A binder for the KTSC domain-containing protein from Bacillaceae has to cover a chemically mixed surface. Across the strands and loops of this site, tyrosine rings and small nonpolar side chains lie among hydroxyls, amides and charged groups. The problem is to bury the nonpolar parts without leaving the polar ones cut off from both water and a hydrogen-bond partner.

The target sequence is: MAFDKEEKINENAAVLNEKIIYDGLEMKVIAVYNNSVAAEFLEFPVKGREADFPYSRTAVNHKNYKRTHEILEETN

The starting binder is a nanobody: EVQLVESGGGLVQPGRSLTLSCAASGFTSSMLTVGWYRQAPGKQRELVAAIVHDIKDYADSVKGRFTISRDNAKNSIYLQMNSLRPEDTALYYCAAEFDGGPRNYWGQGTQVTVSS

The two are predicted to dock like this:
């Protein structure tokens, strides 16, 4: 098991009002919980994905979104 | 296989109450976002109520009359519908999004008919 995975995820949790990327979609964090955030889509309805995302808000596990600075660091 | 099964629909008179239930089974991860939606003939499916963690949201047309709740121990989602009106007549669906994928699962629906 990698030495620091679980603790890094918790330490890197997004904060209230932060923009995050979930499944390629921009969202804003509206609440932070131990294992997840509640977030709201910046653009709703999600065009072409309406059946997948029928509501403007969802909960996202900290492992399943990228914070904006993480995406900039990962792209060339 | 994920299954959502709605129950509790029926024919009722205006002003009466119903409780809808949705039993979820066949999943390997947590339900993250749960909700009730409805579709009347000739209309688009619309949100009735949703829960994201401790945040509840309602359609304006049902605020003060309907209450959504969930019982995680029973993997069940409920809709208490009070002061029912003919305009509430619709096929009611529950839906849930599960952790591990951006996928919403839908039940087959339970009919609510409000008529004199």
């Amino acid at each position: 098991m990698a030495f620091d995975k679980e603790e890094k995820i918790n330490e890197n949790a997004a904060v209230l009002n932060e923009k995050i990327i979930y499944d390629g979609l921009e969202m804003k964090v509206i609440a932070v919980y131990n294992n997840s955030v509640a977030a709201e889509f910046l653009e709703f309805p999600v065009k072409g994905r309406e059946a997948d995302f029928p509501y403007s808000r969802t909960a996202v596990n900290h492992k399943n979104y990228k914070r904006t600075h993480e995406i900039l660091e990962e792209t060339n | 296989e994920v299954q959502l099964v709605e129950s509790g629909g029926g024919l009722v008179q205006p002003g009466r109450s119903l409780t809808l239930s949705c039993a979820a089974s066949g999943f390997t991860s947590s339900m993250l976002t749960v909700g009730w939606y409805r579709q009347a003939p000739g209309k688009q499916r619309e949100l009735v109520a949703a829960i994201v963690h401790d945040i509840k949201d309602y359609a304006d047309s049902v605020k003060g009359r309907f209450t959504i709740s969930r019982d995680n121990a029973k993997n069940s989602i409920y809709l208490q519908m009070n002061s029912l009106r003919p305009e509430d007549t619709a096929l009611y669906y529950c839906a849930a999004e599960f952790d591990g994928g951006p996928r919403n699962y839908w039940g087959q629906g339970t009919q609510v008919t409000v008529s004199s």

Each design mutates the baseline, meaning the best design so far. Residues are numbered sequentially along each chain, not by an antibody scheme. All structures, and all gains, losses and ties in affinity, are computed rather than measured.

The first design makes A50→E in CDR2, where the alanine rests against target Y55. Predicted affinity falls steeply, and no reliable binding pose emerges. A likely reason is that glutamate pushes a longer, charged side chain into a close contact with an aromatic ring.

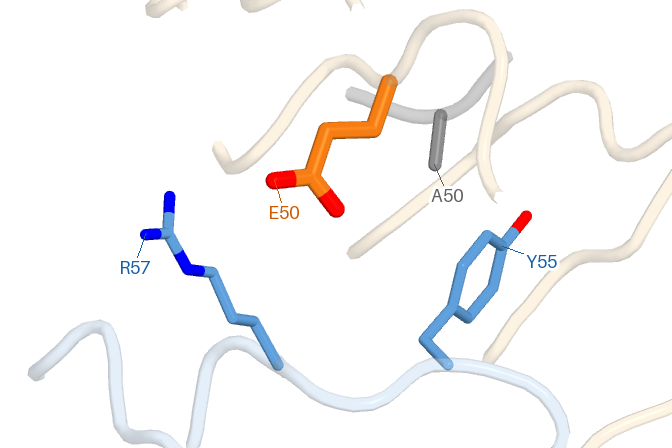
A50→E beside target Y55 and R57, with the old side chain in gray, the new one in orange and target residues in blue. Here and below, any dashes link polar atoms that lie close in one sampled model; the discussion ignores those that don't recur across predictions.

The next design combines L32→I in CDR1 with D54→E and D57→N in CDR2. In the baseline, L32 touches target A59, D54 hydrogen-bonds to target Y33, and D57 both lies against target Y55 and hydrogen-bonds to it. The result is a large fall in predicted affinity, with the binder's placement uncertain. All three mutations look conservative, yet they alter branching, reach and charge, respectively, and any of these could be responsible.

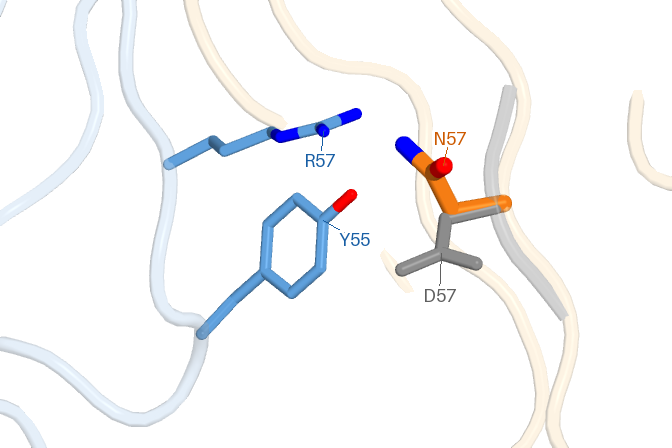
D57→N near target Y55 and R57, with the variant laid onto the baseline's pose.

V52→Y changes a CDR2 valine nestled among target A38, Y55, R57, T58 and A59. Predicted affinity falls far below the baseline, and the complex cannot be modelled with confidence. A position so enclosed probably has no room for a tyrosine ring.

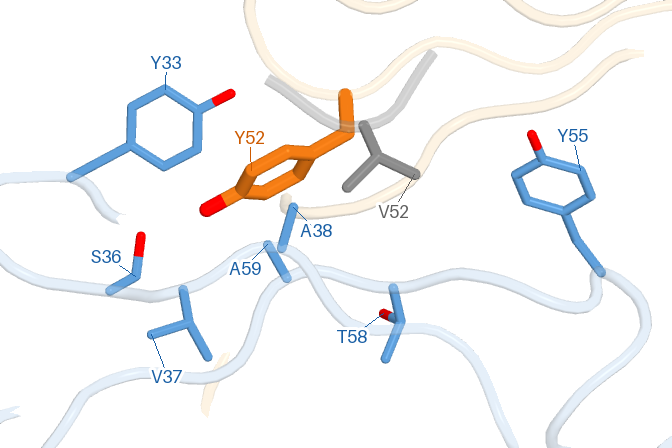
V52→Y overlaid on the baseline's pose, among target residues including A38, Y55, T58 and A59.

Another design joins L32→N with G101→L and R103→V in CDR3. L32 contacts target A59, G101 has no consistent partner, and R103 only grazes target D52. Together they bring a sharp fall in predicted affinity and leave no dependable pose. A polar amide may be a poor substitute for leucine against the target's alanine, although the CDR3 mutations cannot be cleared of blame.

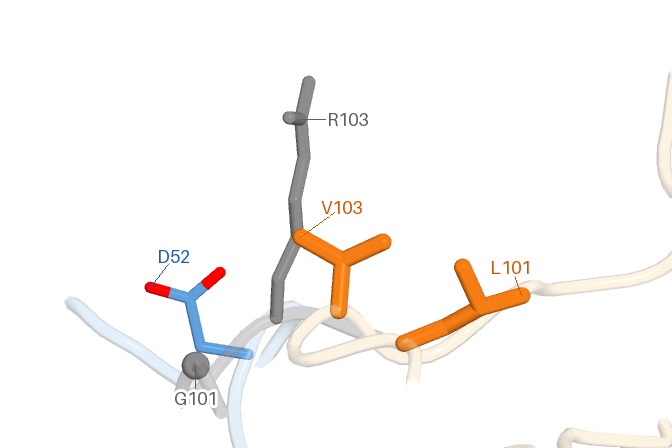
R103→V and G101→L, shown with target D52.

H53→I replaces a CDR2 histidine that leans on target Y33 and hydrogen-bonds to target S36. Predicted affinity rises, and this design becomes the baseline. The isoleucine gives up the hydrogen bond but keeps the contact with target Y33 and also reaches target A59. Nonpolar packing against a ring and a methyl group appears to be worth more here than the polar interaction it replaces.

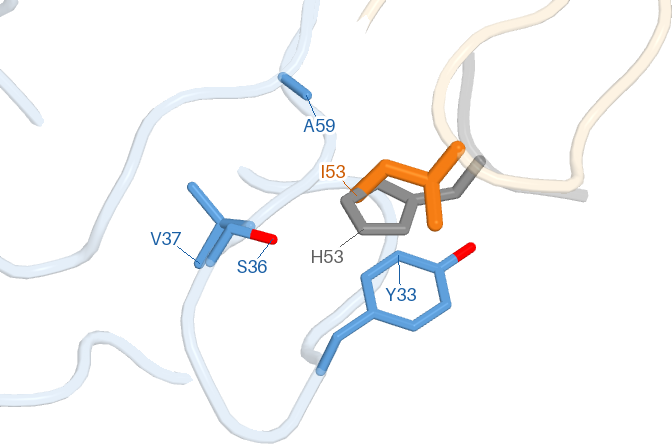
H53→I beside target Y33, S36, V37 and A59.

From there, I53→L and D54→I are made together. I53 touches target Y33 and A59, while D54 sits against that same tyrosine and hydrogen-bonds to it. Predicted affinity is about the same, so the baseline stays. L53 spreads across target Y33, S36, A38 and A59, and I54 touches the tyrosine without bonding to it. Elsewhere, binder D57 gains a salt bridge to target R57, and the backbone of binder G101 bonds to target Y22. These additions may simply offset the lost bond; a more extensive interface need not be a better one.

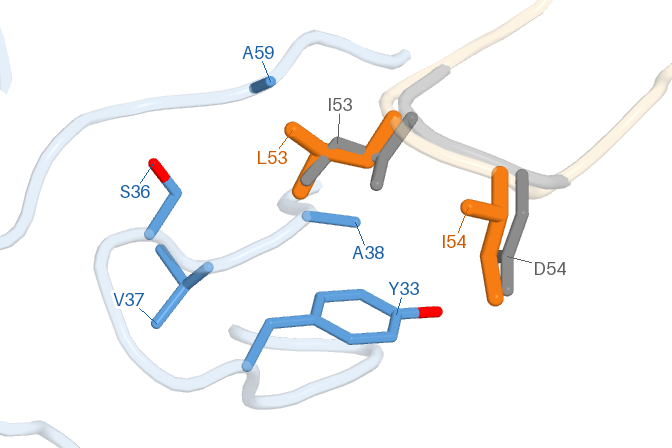
I53→L and D54→I with target Y33, S36, V37, A38 and A59.

D57→F puts an aromatic ring in place of the binder aspartate that contacts and hydrogen-bonds to target Y55. Predicted affinity falls heavily, and no convincing pose is found. Pairing a ring with a tyrosine can look attractive, but phenylalanine cannot supply the aspartate's hydrogen bond and may be too bulky.

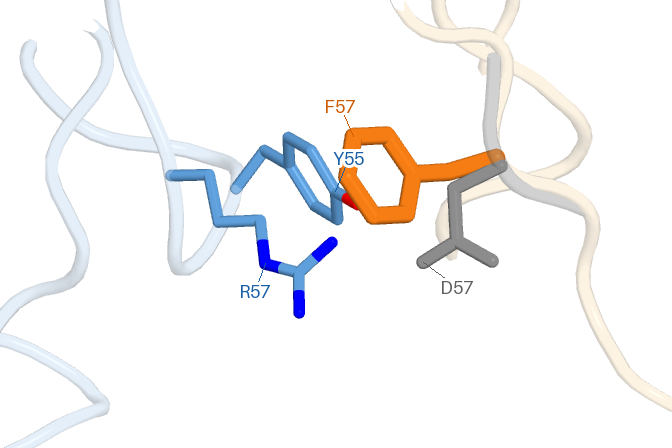
D57→F near target Y55 and R57, with the variant placed on the baseline's pose.

The following design carries D57→Y along with G100→Q and N104→Y in CDR3. D57 bonds to target Y55, G100 brushes target N64, and N104 lies against target D52 and P54. There is a large fall in predicted affinity, and the binding geometry is unresolved. Each mutation adds bulk. The result with phenylalanine makes binder position 57 a plausible culprit, though this design does not isolate it.

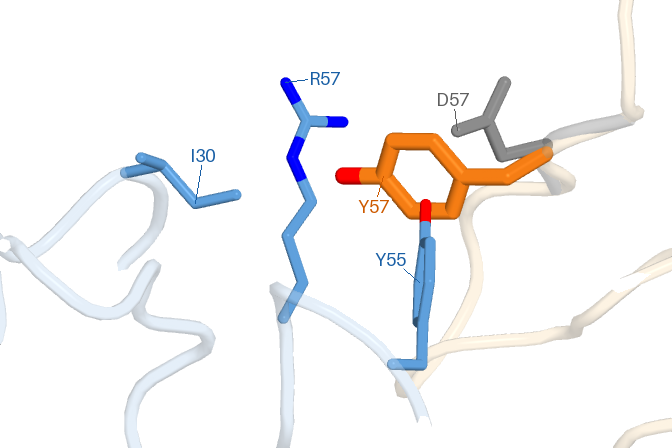
D57→Y superimposed on the baseline's pose, with target I30, Y55 and R57.

In CDR3, E97→H exchanges a glutamate that hydrogen-bonds to target Y22 and T58. This brings a rise in predicted affinity, and the mutation joins I53 in the baseline. The histidine keeps only the bond to target T58, while binder N104 gains one to the backbone of target A51. Histidine may cost less to withdraw from water than a carboxylate does, but the contacts alone do not explain the gain.

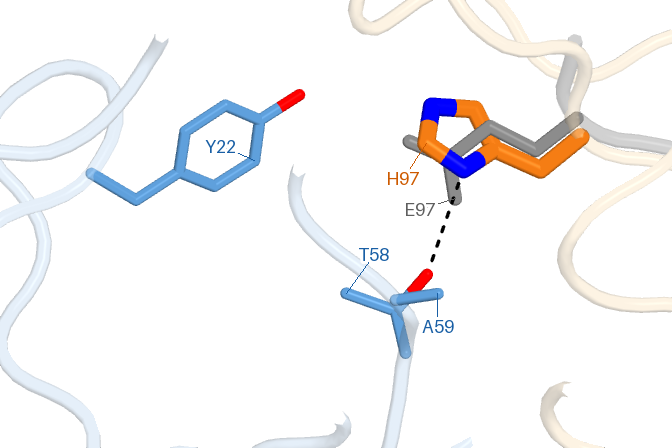
E97→H beside target Y22, T58 and A59.

T33→R alters a CDR1 threonine that hydrogen-bonds to target T58 and to the backbone of target A59. Predicted affinity falls by a wide margin. The binder shifts, those bonds disappear, and the arginine lies against target Y33 instead. A short hydroxyl-bearing residue probably allows a close approach to this strand that a long, charged one prevents.

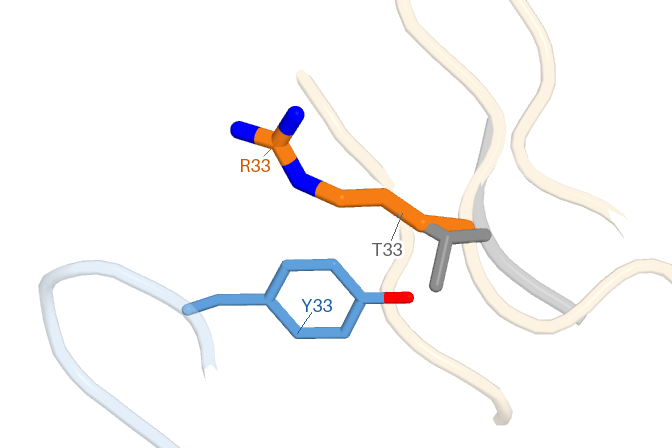
T33→R near target Y33, with the old binder laid onto the new pose.

Next come I55→M and D57→I in CDR2. I55 makes only glancing contact with target I30, A31, Y33, A38 and R57, whereas D57 is bonded to target Y55. The pair produces a steep fall in predicted affinity, with no trustworthy pose. The methionine's share is unknown, but every replacement of binder D57 so far accompanies a large loss, which suggests that its short carboxylate matters.

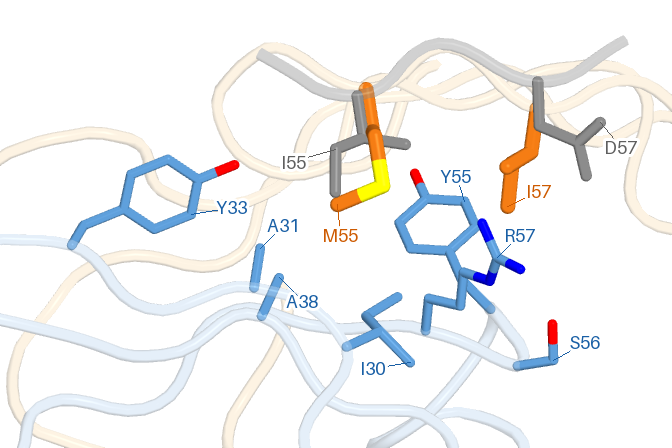
I55→M and D57→I among target residues including I30, Y33, Y55 and R57.

A50→V and K56→T in CDR2 are then combined with G101→I in CDR3. A50 touches target Y55, K56 has no lasting target contact, and G101 skims target Y22. Predicted affinity rises, and all three mutations enter the baseline. The new residues have much the same contacts as the old. Around them, binder H97 now meets target F53, and binder P102 settles against target Y22 while its backbone bonds to target R49. Binder V52 loses target A38, and binder N104 loses its bond to target A51. Valine may fill the space by target Y55 better, or isoleucine may reshape CDR3, but the credit cannot be divided.

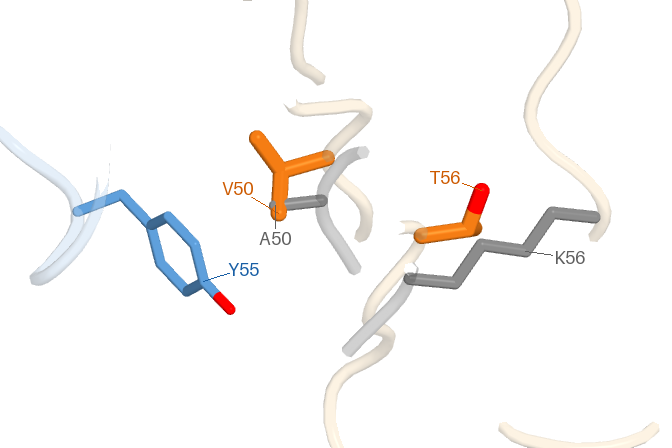
A50→V and K56→T, shown with target Y55.

The next design pairs D54→W with N104→V. The aspartate touches and hydrogen-bonds to target Y33, and the asparagine rests on target D52 and P54. Predicted affinity holds about level, and neither mutation is kept. W54 lies against the tyrosine, while V104 retains target P54 and forms a backbone-to-backbone bond with target D52. Nearby contacts rearrange: binder I55 meets target I30, binder H97 leaves target F53 to press on Y22 and bond to T58, and binder P102 lets go of target Y22. Both mutated positions seem able to accept nonpolar side chains.

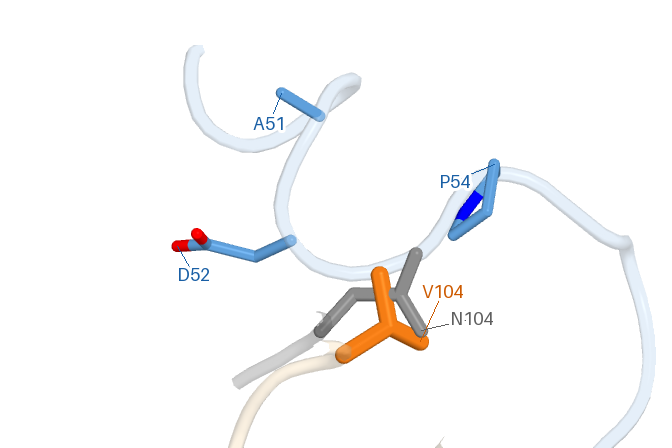
N104→V beside target A51, D52 and P54.

T33→I, H97→S and D99→E change three polar binder residues at once. T33 bonds to target T58 and the A59 backbone, H97 bonds to target Y22 and touches F53, and D99 sits against target N61 and bonds to it. Predicted affinity falls sharply, leaving no well-defined complex. Isoleucine lacks threonine's hydroxyl, serine is shorter than histidine, and glutamate is longer than aspartate, so several hydrogen bonds may fail together.

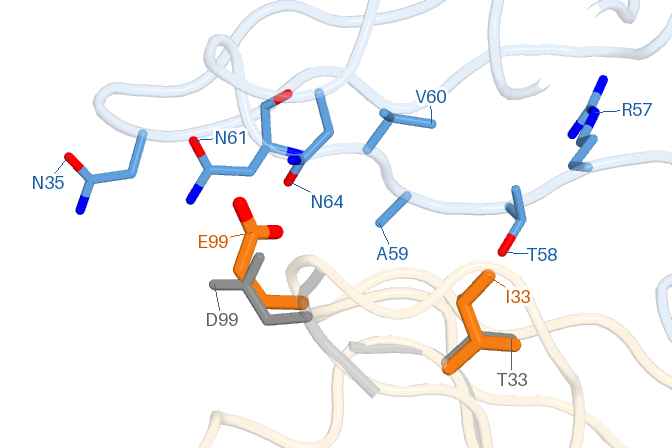
T33→I and D99→E laid onto the baseline's pose, near target residues including T58, A59, N61 and N64.

H97→Y alone replaces the histidine that bonds to target Y22 and contacts target F53. Little changes in predicted affinity, and the baseline keeps histidine. The new tyrosine both touches and hydrogen-bonds to target Y22, and binder N104 gains a backbone-to-backbone bond with target D52. One polar ring can apparently stand in for another here.

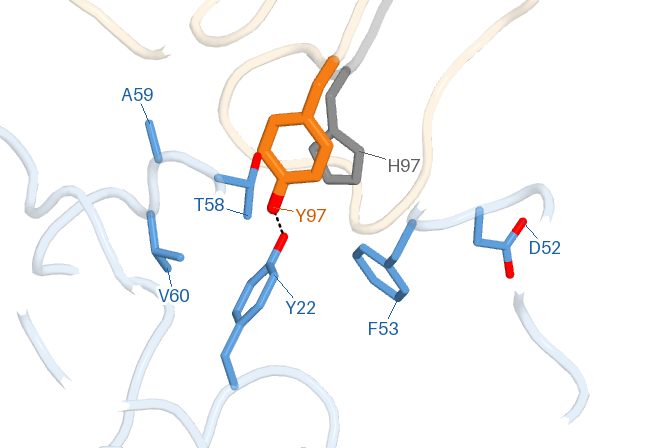
H97→Y among target residues including Y22, D52, F53 and T58.

N104→D turns the binder amide lying against target D52 and P54 into a carboxylate. A large fall in predicted affinity follows. The binder adopts a different pose, in which D104 has no stable contact with the target. Because the side chain's shape hardly changes, repulsion from the negatively charged target D52 is the likely cause.

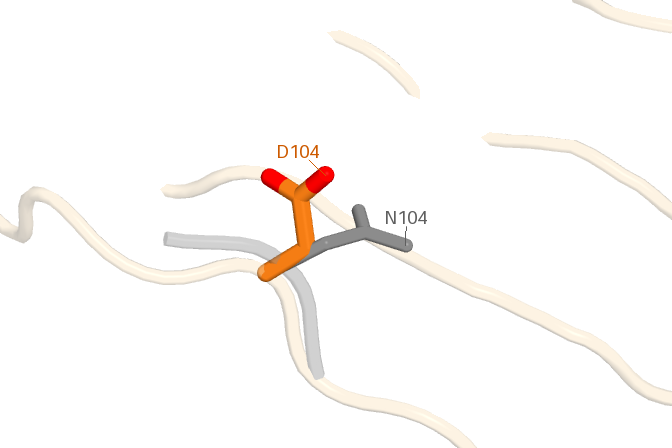
N104→D with the old binder laid onto the new pose and no target residue close enough to draw.

Another design makes D99→S, R103→T and N104→G, all in CDR3. D99 bonds to target N61, R103 lightly touches target D52, and N104 contacts target D52 and P54. Predicted affinity is essentially unchanged, so the baseline stands. S99 touches target Y22, V60 and N64, bonding to N64 and the N61 backbone, while T103 and the G104 backbone bond to target D52. Binder T33 adds packing and the backbone of binder G35 bonds to target Y55, but binder V52 and D57 both lose that tyrosine. Gains in one region plausibly cancel losses in another.

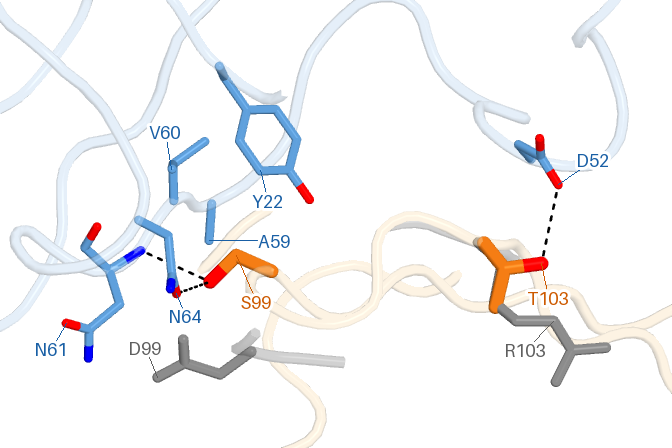
D99→S and R103→T near target Y22, D52, N61 and N64, with the old binder laid onto the new pose.

I53→V is then paired with H97→E, which restores the starting glutamate. I53 contacts target Y33 and A59, and H97 bonds to target Y22 and touches target F53. Predicted affinity rises, making this the baseline. V53 keeps only target Y33, while E97 bonds to target Y22 and T58 and also rests against the threonine. Binder D99 gains a bond to target N64, and binder N104 trades packing against target D52 for hydrogen bonds to its backbone. Since histidine outranks glutamate in an earlier background, either the preference depends on the surrounding residues or the valine supplies the gain.

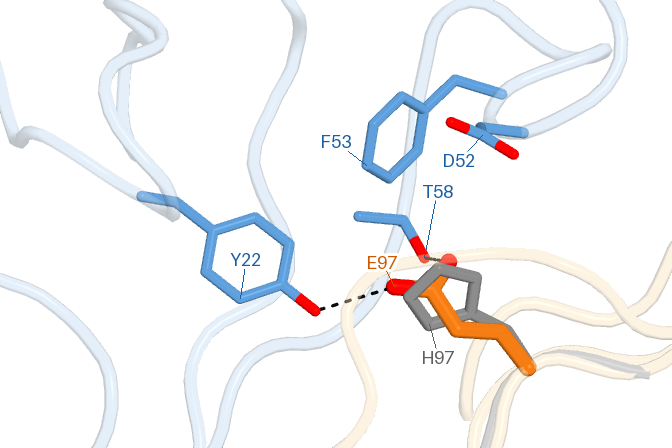
H97→E beside target Y22, D52, F53 and T58.

V52→A trims the binder valine that now sits against target Y55, R57, T58 and A59. Predicted affinity falls a long way, and the binder can no longer be placed reliably. Alanine probably leaves a gap. Taken with the result for tyrosine, this suggests a space closely matched to valine's size.

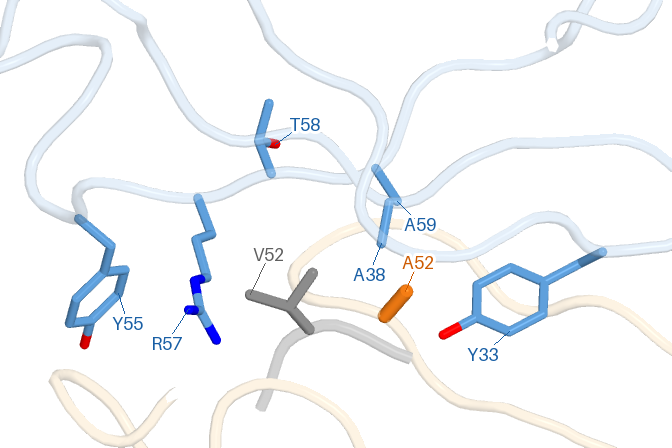
V52→A among target Y33, A38, Y55, R57, T58 and A59.

The best design overall is the baseline produced by I53→V and H97→E. It differs from the start by A50→V, H53→V, K56→T and G101→I. Its predicted affinity is far higher than the start's, and its interface is modelled with confidence.

Its sequence is: EVQLVESGGGLVQPGRSLTLSCAASGFTSSMLTVGWYRQAPGKQRELVAVIVVDITDYADSVKGRFTISRDNAKNSIYLQMNSLRPEDTALYYCAAEFDGIPRNYWGQGTQVTVSS

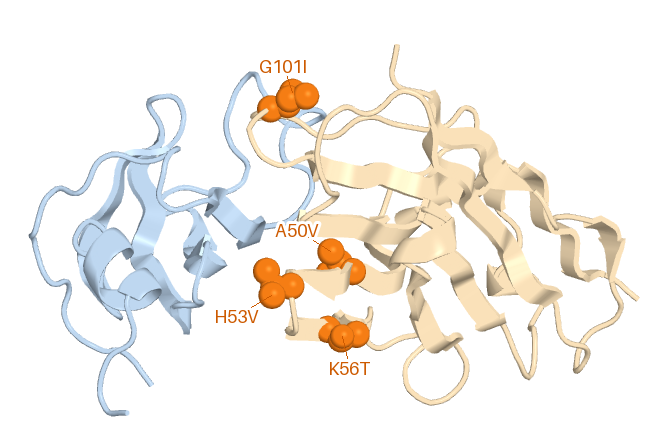
The whole final complex, with the target in pale blue, the binder in pale orange and side chains that differ from the start as orange spheres.

Against this target, the predictions favor a closely fitted nonpolar center. Binder position 52 needs a side chain of about valine's size to meet target Y55, R57, T58 and A59. Position 50 suits a small nonpolar residue against target Y55, and position 53 a branched aliphatic one against target Y33. In the best design, binder L32 and I55 extend this packing to target A59 and I30. The framework contributes too, with binder L47 on target Y55 and binder Y37 and W106 on target P54, although these framework positions are never varied.

Around that center, the predictions favor polar groups of suitable reach: binder T33 for target T58 and the A59 backbone, binder D57 for target Y55, and a hydrogen-bonding residue at binder position 97 long enough to engage target Y22 or T58. Glutamate fills that role in the best design, with histidine and tyrosine also workable. A short polar residue at binder position 99 serves target N61 and N64, while binder positions 54 and 104 allow more variety. The changes to avoid in the binder are a much larger or smaller residue at 52, arginine at 33, replacement of the aspartate at 57, and a negative charge at 50 or 104.